Scientist: The target is a polymerase beta nucleotidyltransferase domain-containing protein from the Microgenomates group: MSPHLQSEVTSITRQLISKYRPVKIILFGSGARNDPHANDLDFLIIKNDVPNRSLDRMRQVRSLVQKKAAADFLIMTEFELQERISLQDPFALQITQHGQLLYG
The starting antibody Fv is: VH: EVQLVQSGAEVKKPGESLKISCQAFGYSFLQYAIEWIRQMPGQGLEWIGLILPLVEIPNYNENFKGQATLSADKSSSTAYLQWSSLKASDTAMYFCARSENSVYLPHVFDYWGQGTMVTVSS VL: DVVMTQTPLSLPVTPGEPASISCTSGQSLLHSDGNTYLHWYLQKPGQSPKLLIYKVSNRASGVPDRFSGSGSGTDFTLKISRVEAEDVGVYFCSQSLQNSPTFGQGTKLEIK

Backbone model:
Amino acid sequence: MSPHLQSEVTSITRQLISKYRPVKIILFGSGARNDPHANDLDFLIIKNDVPNRSLDRMRQVRSLVQKKAAADFLIMTEFELQERISLQDPFALQITQHGQLLYG
Amino acid sequence: EVQLVQSGAEVKKPGESLKISCQAFGYSFLQYAIEWIRQMPGQGLEWIGLILPLVEIPNYNENFKGQATLSADKSSSTAYLQWSSLKASDTAMYFCARSENSVYLPHVFDYWGQGTMVTVSS
Amino acid sequence: DVVMTQTPLSLPVTPGEPASISCTSGQSLLHSDGNTYLHWYLQKPGQSPKLLIYKVSNRASGVPDRFSGSGSGTDFTLKISRVEAEDVGVYFCSQSLQNSPTFGQGTKLEIK
């Protein structure tokens, strides 16, 4: 991961903590693997008091965060994450096993 | 080979400050947490807190907020524990440890530094 | 905070015999994700602690299979099927269910 992307992870994480106040922040994908070819950032954000529609959640986060690199945000409640893990969802398992917990 | 190398033993007087270093070798420093644990003489282990080197964000045991300060230097792969206004009761062996900081394995200390003995006496 | 209680605190054993250490937590260590966050460390004389078992029963890399862990909820056990001289030291259980991990007070295993 380039110094620019490292700085972006720090900046985005600090903004989320102060402005969005999530339960957890997890970095996943190529950025979490420290891939030298990583060009974008993937965040899983756990927060309970959120709109029902995923697109509305993404809009809230994007409105709060200033960023200079490509970043994707996925927002789940604690219950939604627990439910996916209990169902052995490969995506949820990969994020929780191989993602990097940045906050929570 | 994964290794954490700590700075040497220190003898301090009450009221003095402390700074211990923990240099990491043999792994990607930014992919793991560095956590700090102390062992009082003849007693068990106390968790002090952790630092996430990638984001440079510390988390503290509530009992040590205001006393302990945790930081990391990415360029030297080194984590630091600073302790303000030492008391005789802070006499302990101070360890750094690596943890895979994921939802699946929180606070599991797979590699430990050799320890830094800190003695606080008048 | 979660109180971790170990018994016995001192465990003299004869080489070749089995040993058992109990750890009790003040609250269930079962997380809503289905995992139980209970771990074991061994601190040999003059050394740093080393991870022995994580999440109740998973042996860390390089740990002999004579070490096994079991238990659930609040009650956990570390067993050594045949104690060897190299097993002497202090054994600690630890919980990591909450953001502030805590440790048992330690069990000193000695050869009698």
HC and LC are its heavy and light chains, each numbered sequentially. What does the site look like?

Colleague: HC CDR-H2 lies against a target helix carrying Q6, V9, T10, T13 and R14, and reaches strand residue L102. CDR-H3 meets target I26, T96, Q97 and L101. At the edges, CDR-H1 contacts target Q6 and A32 to N34, and LC S32 hydrogen-bonds to target Q82. All structures and outcomes here are computed predictions, and none is confirmed by experiment.

Scientist: The first step edits HC: Q to R at position 31, L to I at 54, V to L at 55 and Y to N at 104. How does it fare?

Colleague: It ranks far below the start, with no reliable binding pose. All these positions contact the target, so even the conservative swaps in CDR-H2 may disturb the fit, but no single edit can be blamed.

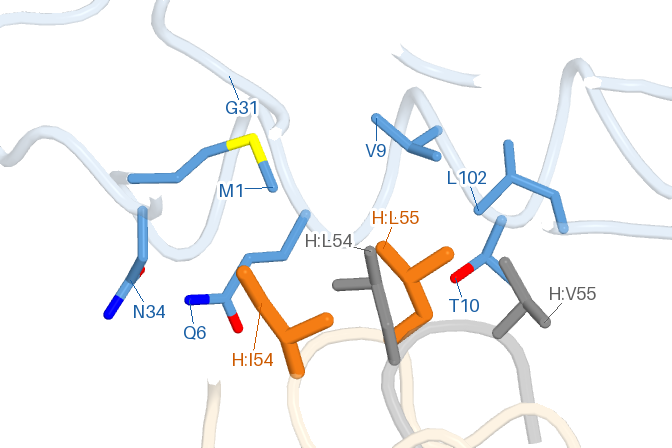
HC V to L at 55 and L to I at 54 near target Q6, V9, T10 and L102, with old side chains gray, new ones orange and target residues blue. Only one of the repeated predictions is pictured each time, with dashes for its possible hydrogen bonds; only those that persist from model to model count as bonds in the text.

Scientist: What about HC A to D at position 33, E to T at 100, S to G at 102 and Y to L at 104?

Colleague: That is expected to hurt greatly, and the placement becomes uncertain. Of the original residues, only HC Y104 has firm contacts, with target T96 and Q97. The others might support the loops' shape indirectly.

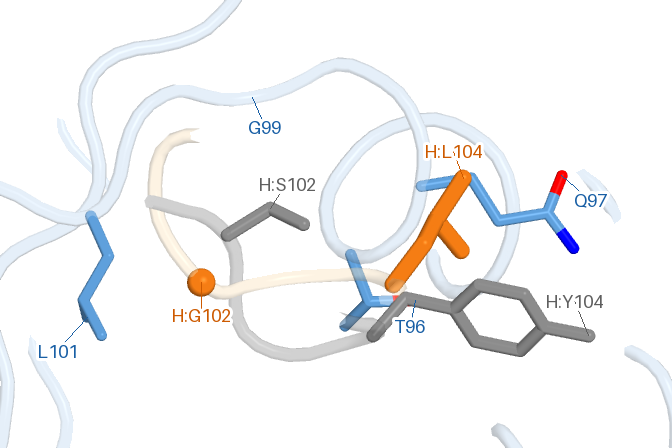
HC Y to L at 104 and S to G at 102, laid onto the earlier pose beside target T96, Q97, G99 and L101.

Scientist: And HC L to W at position 52, with LC N to I at 99?

Colleague: The pair is predicted to be very harmful, leaving no dependable pose. HC L52 rests against target L102, where tryptophan may be too bulky. LC N99 has no steady contact, but its edit could also contribute.

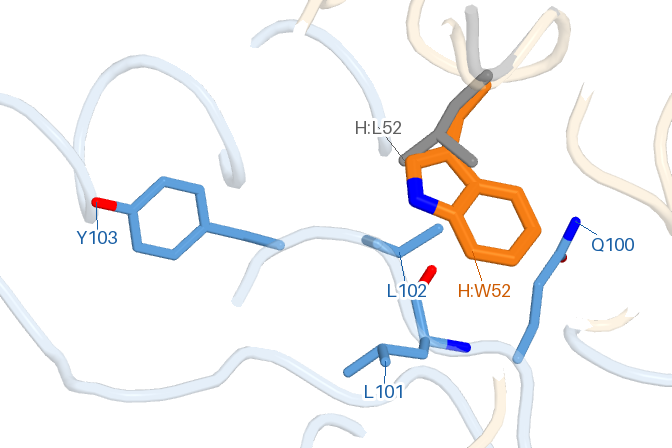
HC L to W at 52 beside target Q100 to Y103.

Scientist: Next, HC N to Y at position 101 and V to P at 103?

Colleague: This ranks much lower too, without a trustworthy complex. HC N101 hydrogen-bonds to the backbone of target L101, and HC V103 nestles against target I26 and T96. Tyrosine adds bulk while proline constrains the loop and removes a backbone donor; either could disrupt the fit.

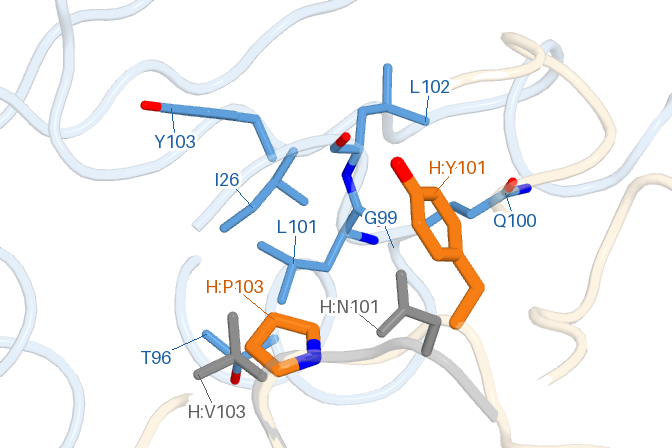
HC V to P at 103 and N to Y at 101, laid onto the earlier pose near target I26, T96 and L101.

Scientist: Suppose HC takes N to F at position 101, S to I at 102 and Y to L at 104, and LC takes N to Q at 99.

Colleague: Affinity is expected to fall sharply, and no clear pose emerges. Phenylalanine cannot make the side-chain hydrogen bond that HC N101 offers target L101, though the edits' effects cannot be separated.

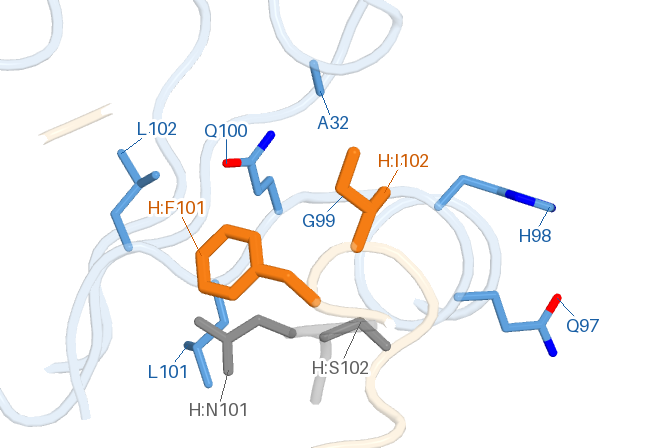
HC S to I at 102 and N to F at 101, laid onto the earlier pose beside target Q97 to L102.

Scientist: How about HC L to E at position 54, V to G at 55, N to F at 101 and V to G at 103?

Colleague: It is far inferior by the score, with the docking unresolved. The glycines strip away nonpolar side chains that cover target T13, L102 and I26, and glutamate brings charge toward target V9. Losing so much hydrophobic contact is a plausible cause.

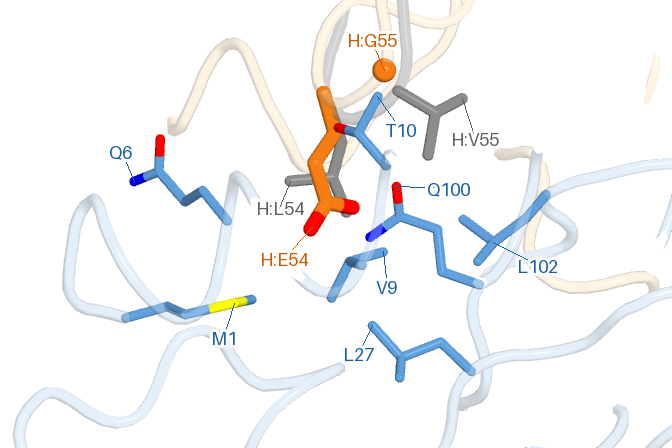
HC L to E at 54 and V to G at 55, laid onto the earlier pose near target Q6, V9, T10 and L102.

Scientist: What does HC Y to R at position 104 do alone?

Colleague: It is expected to reduce affinity. Arginine still lies against target Q97, but the backbone-to-backbone hydrogen bond with target T96 disappears. The new charge finds no salt bridge to compensate.

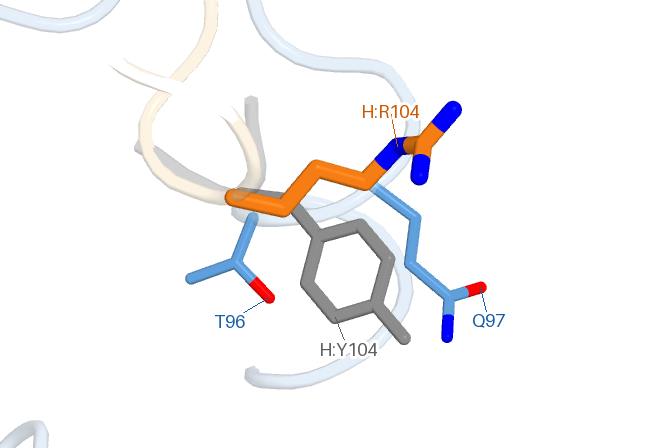
HC Y to R at 104 beside target T96 and Q97.

Scientist: And HC N to K at position 101?

Colleague: That ranks lower, so the start remains the current lead. Asparagine's bond to the backbone of target L101 gives way to one between backbones, and lysine leans on target Q100. These contacts don't explain the drop, although a short, neutral side chain may fit better.

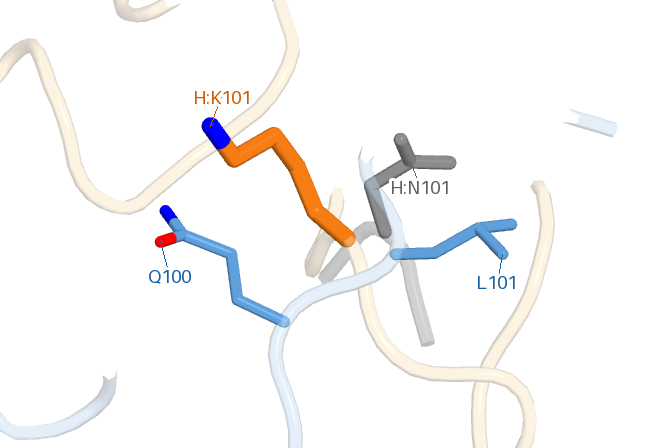
HC N to K at 101 beside target Q100 and L101.

Scientist: The next step is HC L to R at position 52.

Colleague: This is expected to enhance affinity and becomes the current lead. Leucine contacts only target L102. Arginine keeps that contact, extends along target L101 and hydrogen-bonds to its backbone. It seems suited to this strand because its stem can cover leucines while its tip donates to a carbonyl.

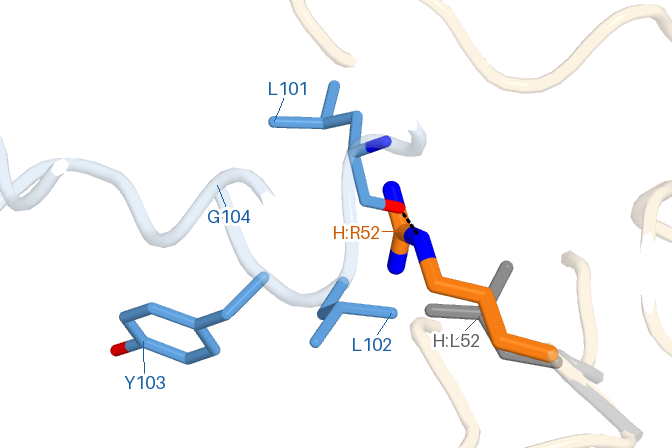
HC L to R at 52 beside target L101 to G104.

Scientist: With that carried forward, what about HC P to R at position 106?

Colleague: It ranks about level and is not kept. Proline has no steady contact, whereas arginine reaches target L101 and hydrogen-bonds to the backbone of target G104. However, it approaches the positive target K24, and despite gains elsewhere, HC S28, L30 and V55 lose interactions. The changes may cancel.

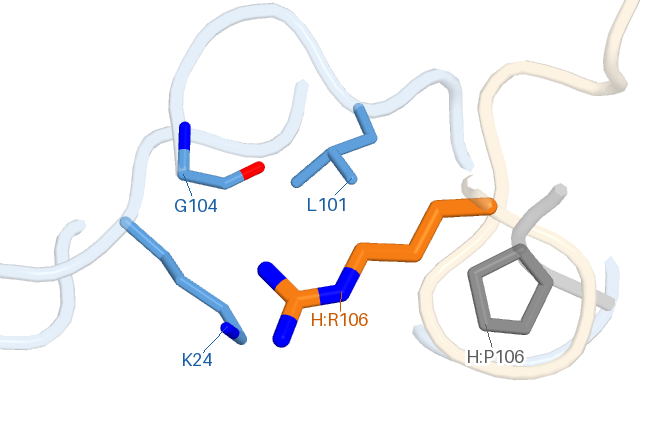
HC P to R at 106 near target K24, L101 and G104.

Scientist: And HC L to S at position 54?

Colleague: That is predicted to be very harmful. The backbone bond to target T10 survives, but serine loses leucine's packing against target Q6 and V9. CDR-H1 also loses contacts with target Q6 and N34, suggesting that the leucine helps seat the neighbouring loop as well.

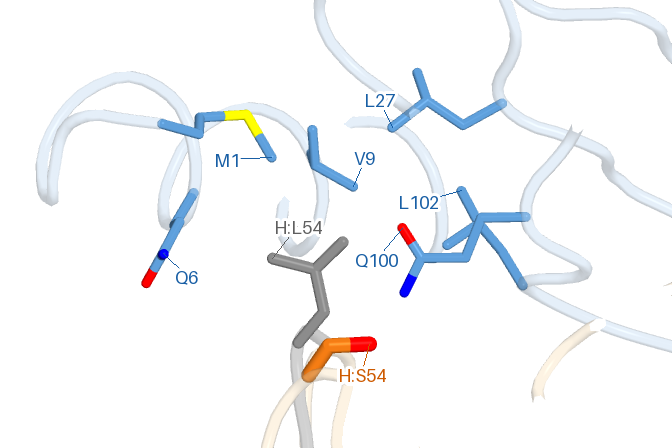
HC L to S at 54 near target Q6, V9 and L102.

Scientist: Now HC L to I at position 30, S to I at 102 and L to K at 105, with LC L to S at 97?

Colleague: The set is expected to help and becomes the current lead. HC I102 settles against target Q97, which serine only grazes, and HC I30 retains the contact with target Q6. HC K105 and LC S97 have no steady contact. The added packing may matter, but no edit is isolated, and HC I102 also appears in an earlier, much lower-ranked combination.

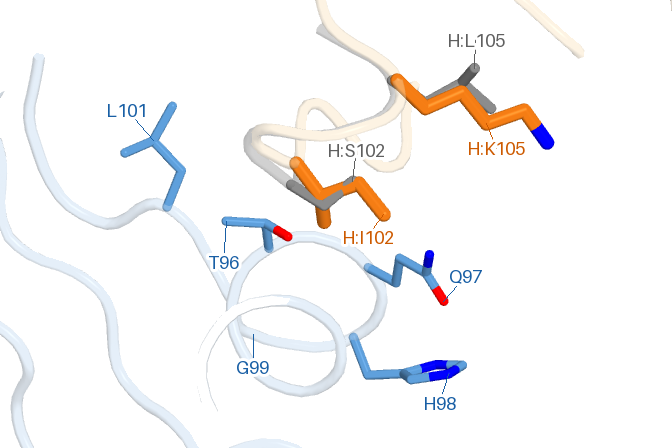
HC S to I at 102 and L to K at 105 near target T96 to G99 and L101.

Scientist: What happens with HC R to L at position 52 and LC S to R at 32?

Colleague: It is inferior by the score. LC R32 gains a salt bridge with target E78, but HC L52 gives up arginine's hold on target L101, and HC Y104 loses its contacts with target T96 and Q97. This fits the earlier preference for HC R52, though the LC edit may share responsibility.

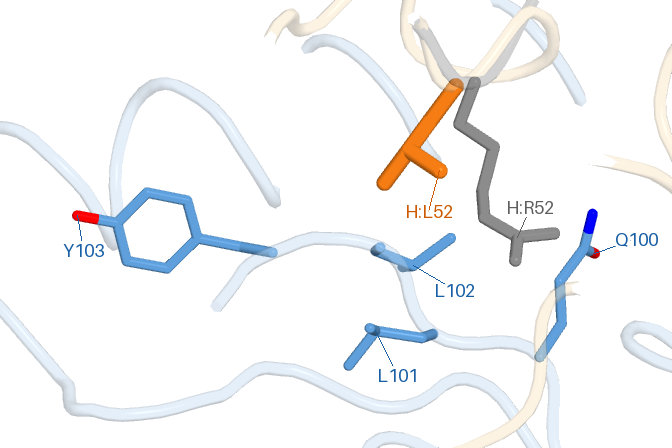
HC R to L at 52 beside target Q100 to Y103.

Scientist: Consider HC R to I at position 52, L to A at 54, N to S at 59 and N to H at 101.

Colleague: That ranks far lower, and the pose is unreliable. Isoleucine cannot supply arginine's hydrogen bond, and alanine offers little to target Q6 and V9. Both echo earlier losses, without excluding effects from the other edits.

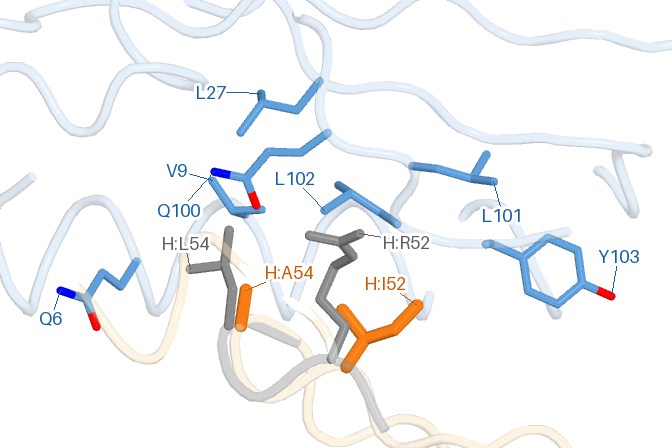
HC L to A at 54 and R to I at 52, laid onto the earlier pose near target Q6, V9, L101 and L102.

Scientist: How does HC Y to K at position 104 fare with LC D to S at 33?

Colleague: The pair is expected to hurt. Lysine keeps the backbone bond to target T96 and lies against T96 and Q97, while LC S33 gains a backbone bond to target Q82. The contacts don't account for the decline, but as with arginine, positive charge may be unwelcome at HC 104.

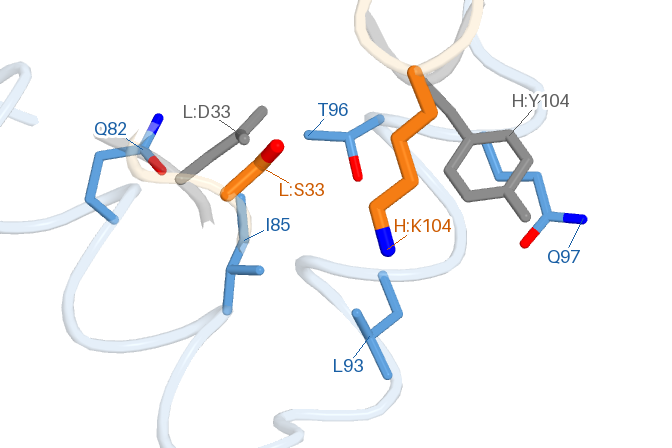
HC Y to K at 104 and LC D to S at 33 near target Q82, I85, T96 and Q97.

Scientist: And HC I to L at position 30, Q to L at 31, V to Q at 55 and N to L at 101?

Colleague: These are expected to reduce affinity greatly, with no convincing placement. HC 31 loses the amide that bonds to the backbone of target R33, and HC 55 turns polar beside target T13 and L102. Either mismatch could contribute.

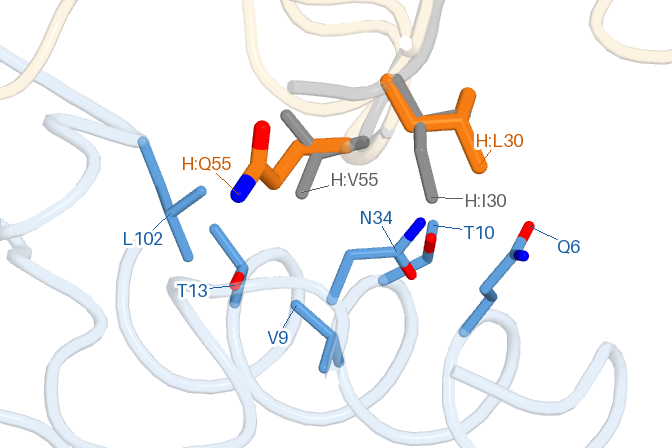
HC V to Q at 55 and I to L at 30, laid onto the earlier pose near target Q6, T13 and L102.

Scientist: What about HC Y to L at position 104 with LC L to R at 38?

Colleague: This is superior by the score and becomes the current lead. Leucine keeps tyrosine's backbone bond to target T96 and contact with Q97, and adds packing against target I85 and T96. Elsewhere, HC E56 forms a salt bridge with target R14. LC R38 has no steady contact, though it could act indirectly. Leucine appears to suit this patch, but earlier combinations containing it rank far lower, so context matters.

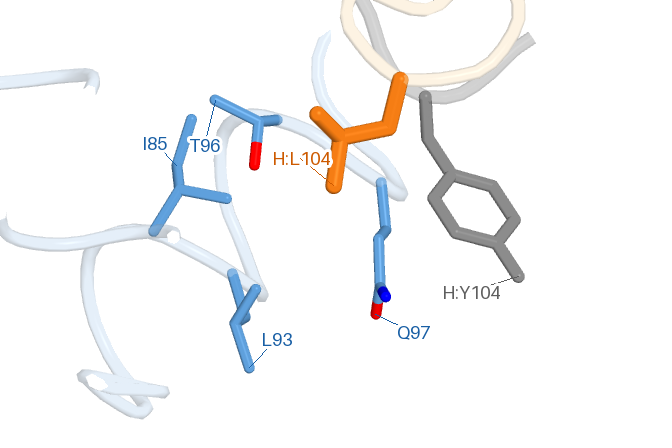
HC Y to L at 104 near target I85, L93, T96 and Q97.

Scientist: And HC V to D at position 103?

Colleague: It is predicted to be severely harmful and is not kept. Valine fits among target I26, T96 and L101, with a backbone bond to T96. Aspartate only brushes T96, probably because this largely nonpolar surface cannot accommodate its charge.

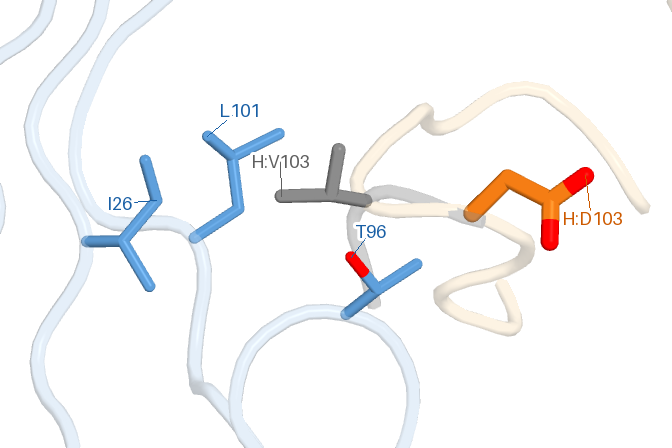
HC V to D at 103 near target I26, T96 and L101.

Scientist: Which design is best overall?

Colleague: The current lead, which ranks far above the start and has a confidently predicted interface. It carries HC I30, R52, I102, L104 and K105, with LC R38 and S97. Its sequence is: VH: EVQLVQSGAEVKKPGESLKISCQAFGYSFIQYAIEWIRQMPGQGLEWIGLIRPLVEIPNYNENFKGQATLSADKSSSTAYLQWSSLKASDTAMYFCARSENIVLKPHVFDYWGQGTMVTVSS VL: DVVMTQTPLSLPVTPGEPASISCTSGQSLLHSDGNTYRHWYLQKPGQSPKLLIYKVSNRASGVPDRFSGSGSGTDFTLKISRVEAEDVGVYFCSQSSQNSPTFGQGTKLEIK

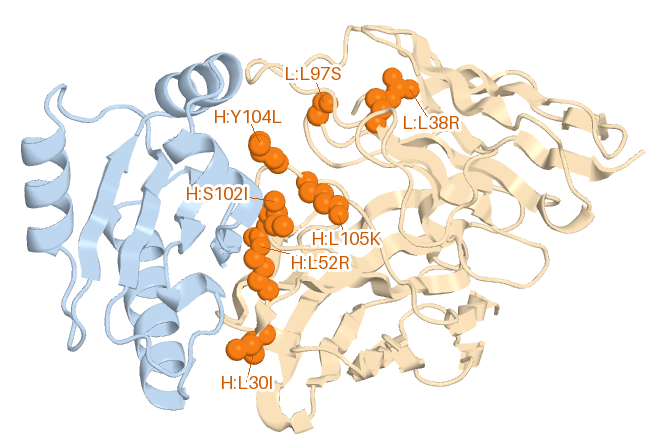
The final complex, with the target pale blue, the binder pale orange and side chains that differ from the start as orange spheres.

Scientist: So what does this target want from a binder?

Colleague: The predictions favor nonpolar side chains at HC 54 and 55 against the helix bearing target Q6 and T13, and at HC 102 to 104 against target I26, I85, T96 and Q97. Arginine at HC 52 bonds to the backbone of target L101 and G104. Single edits best support keeping HC R52, L54 and V103, along with asparagine over lysine at HC 101. Around that core, HC E56 pairs with target R14, and LC 31 to 33 contact target Q82, I85 and S86.

The predictions argue against a small polar residue at HC 54, negative charge at HC 103, positive charge at HC 101 or 104, and replacing several core contacts at once.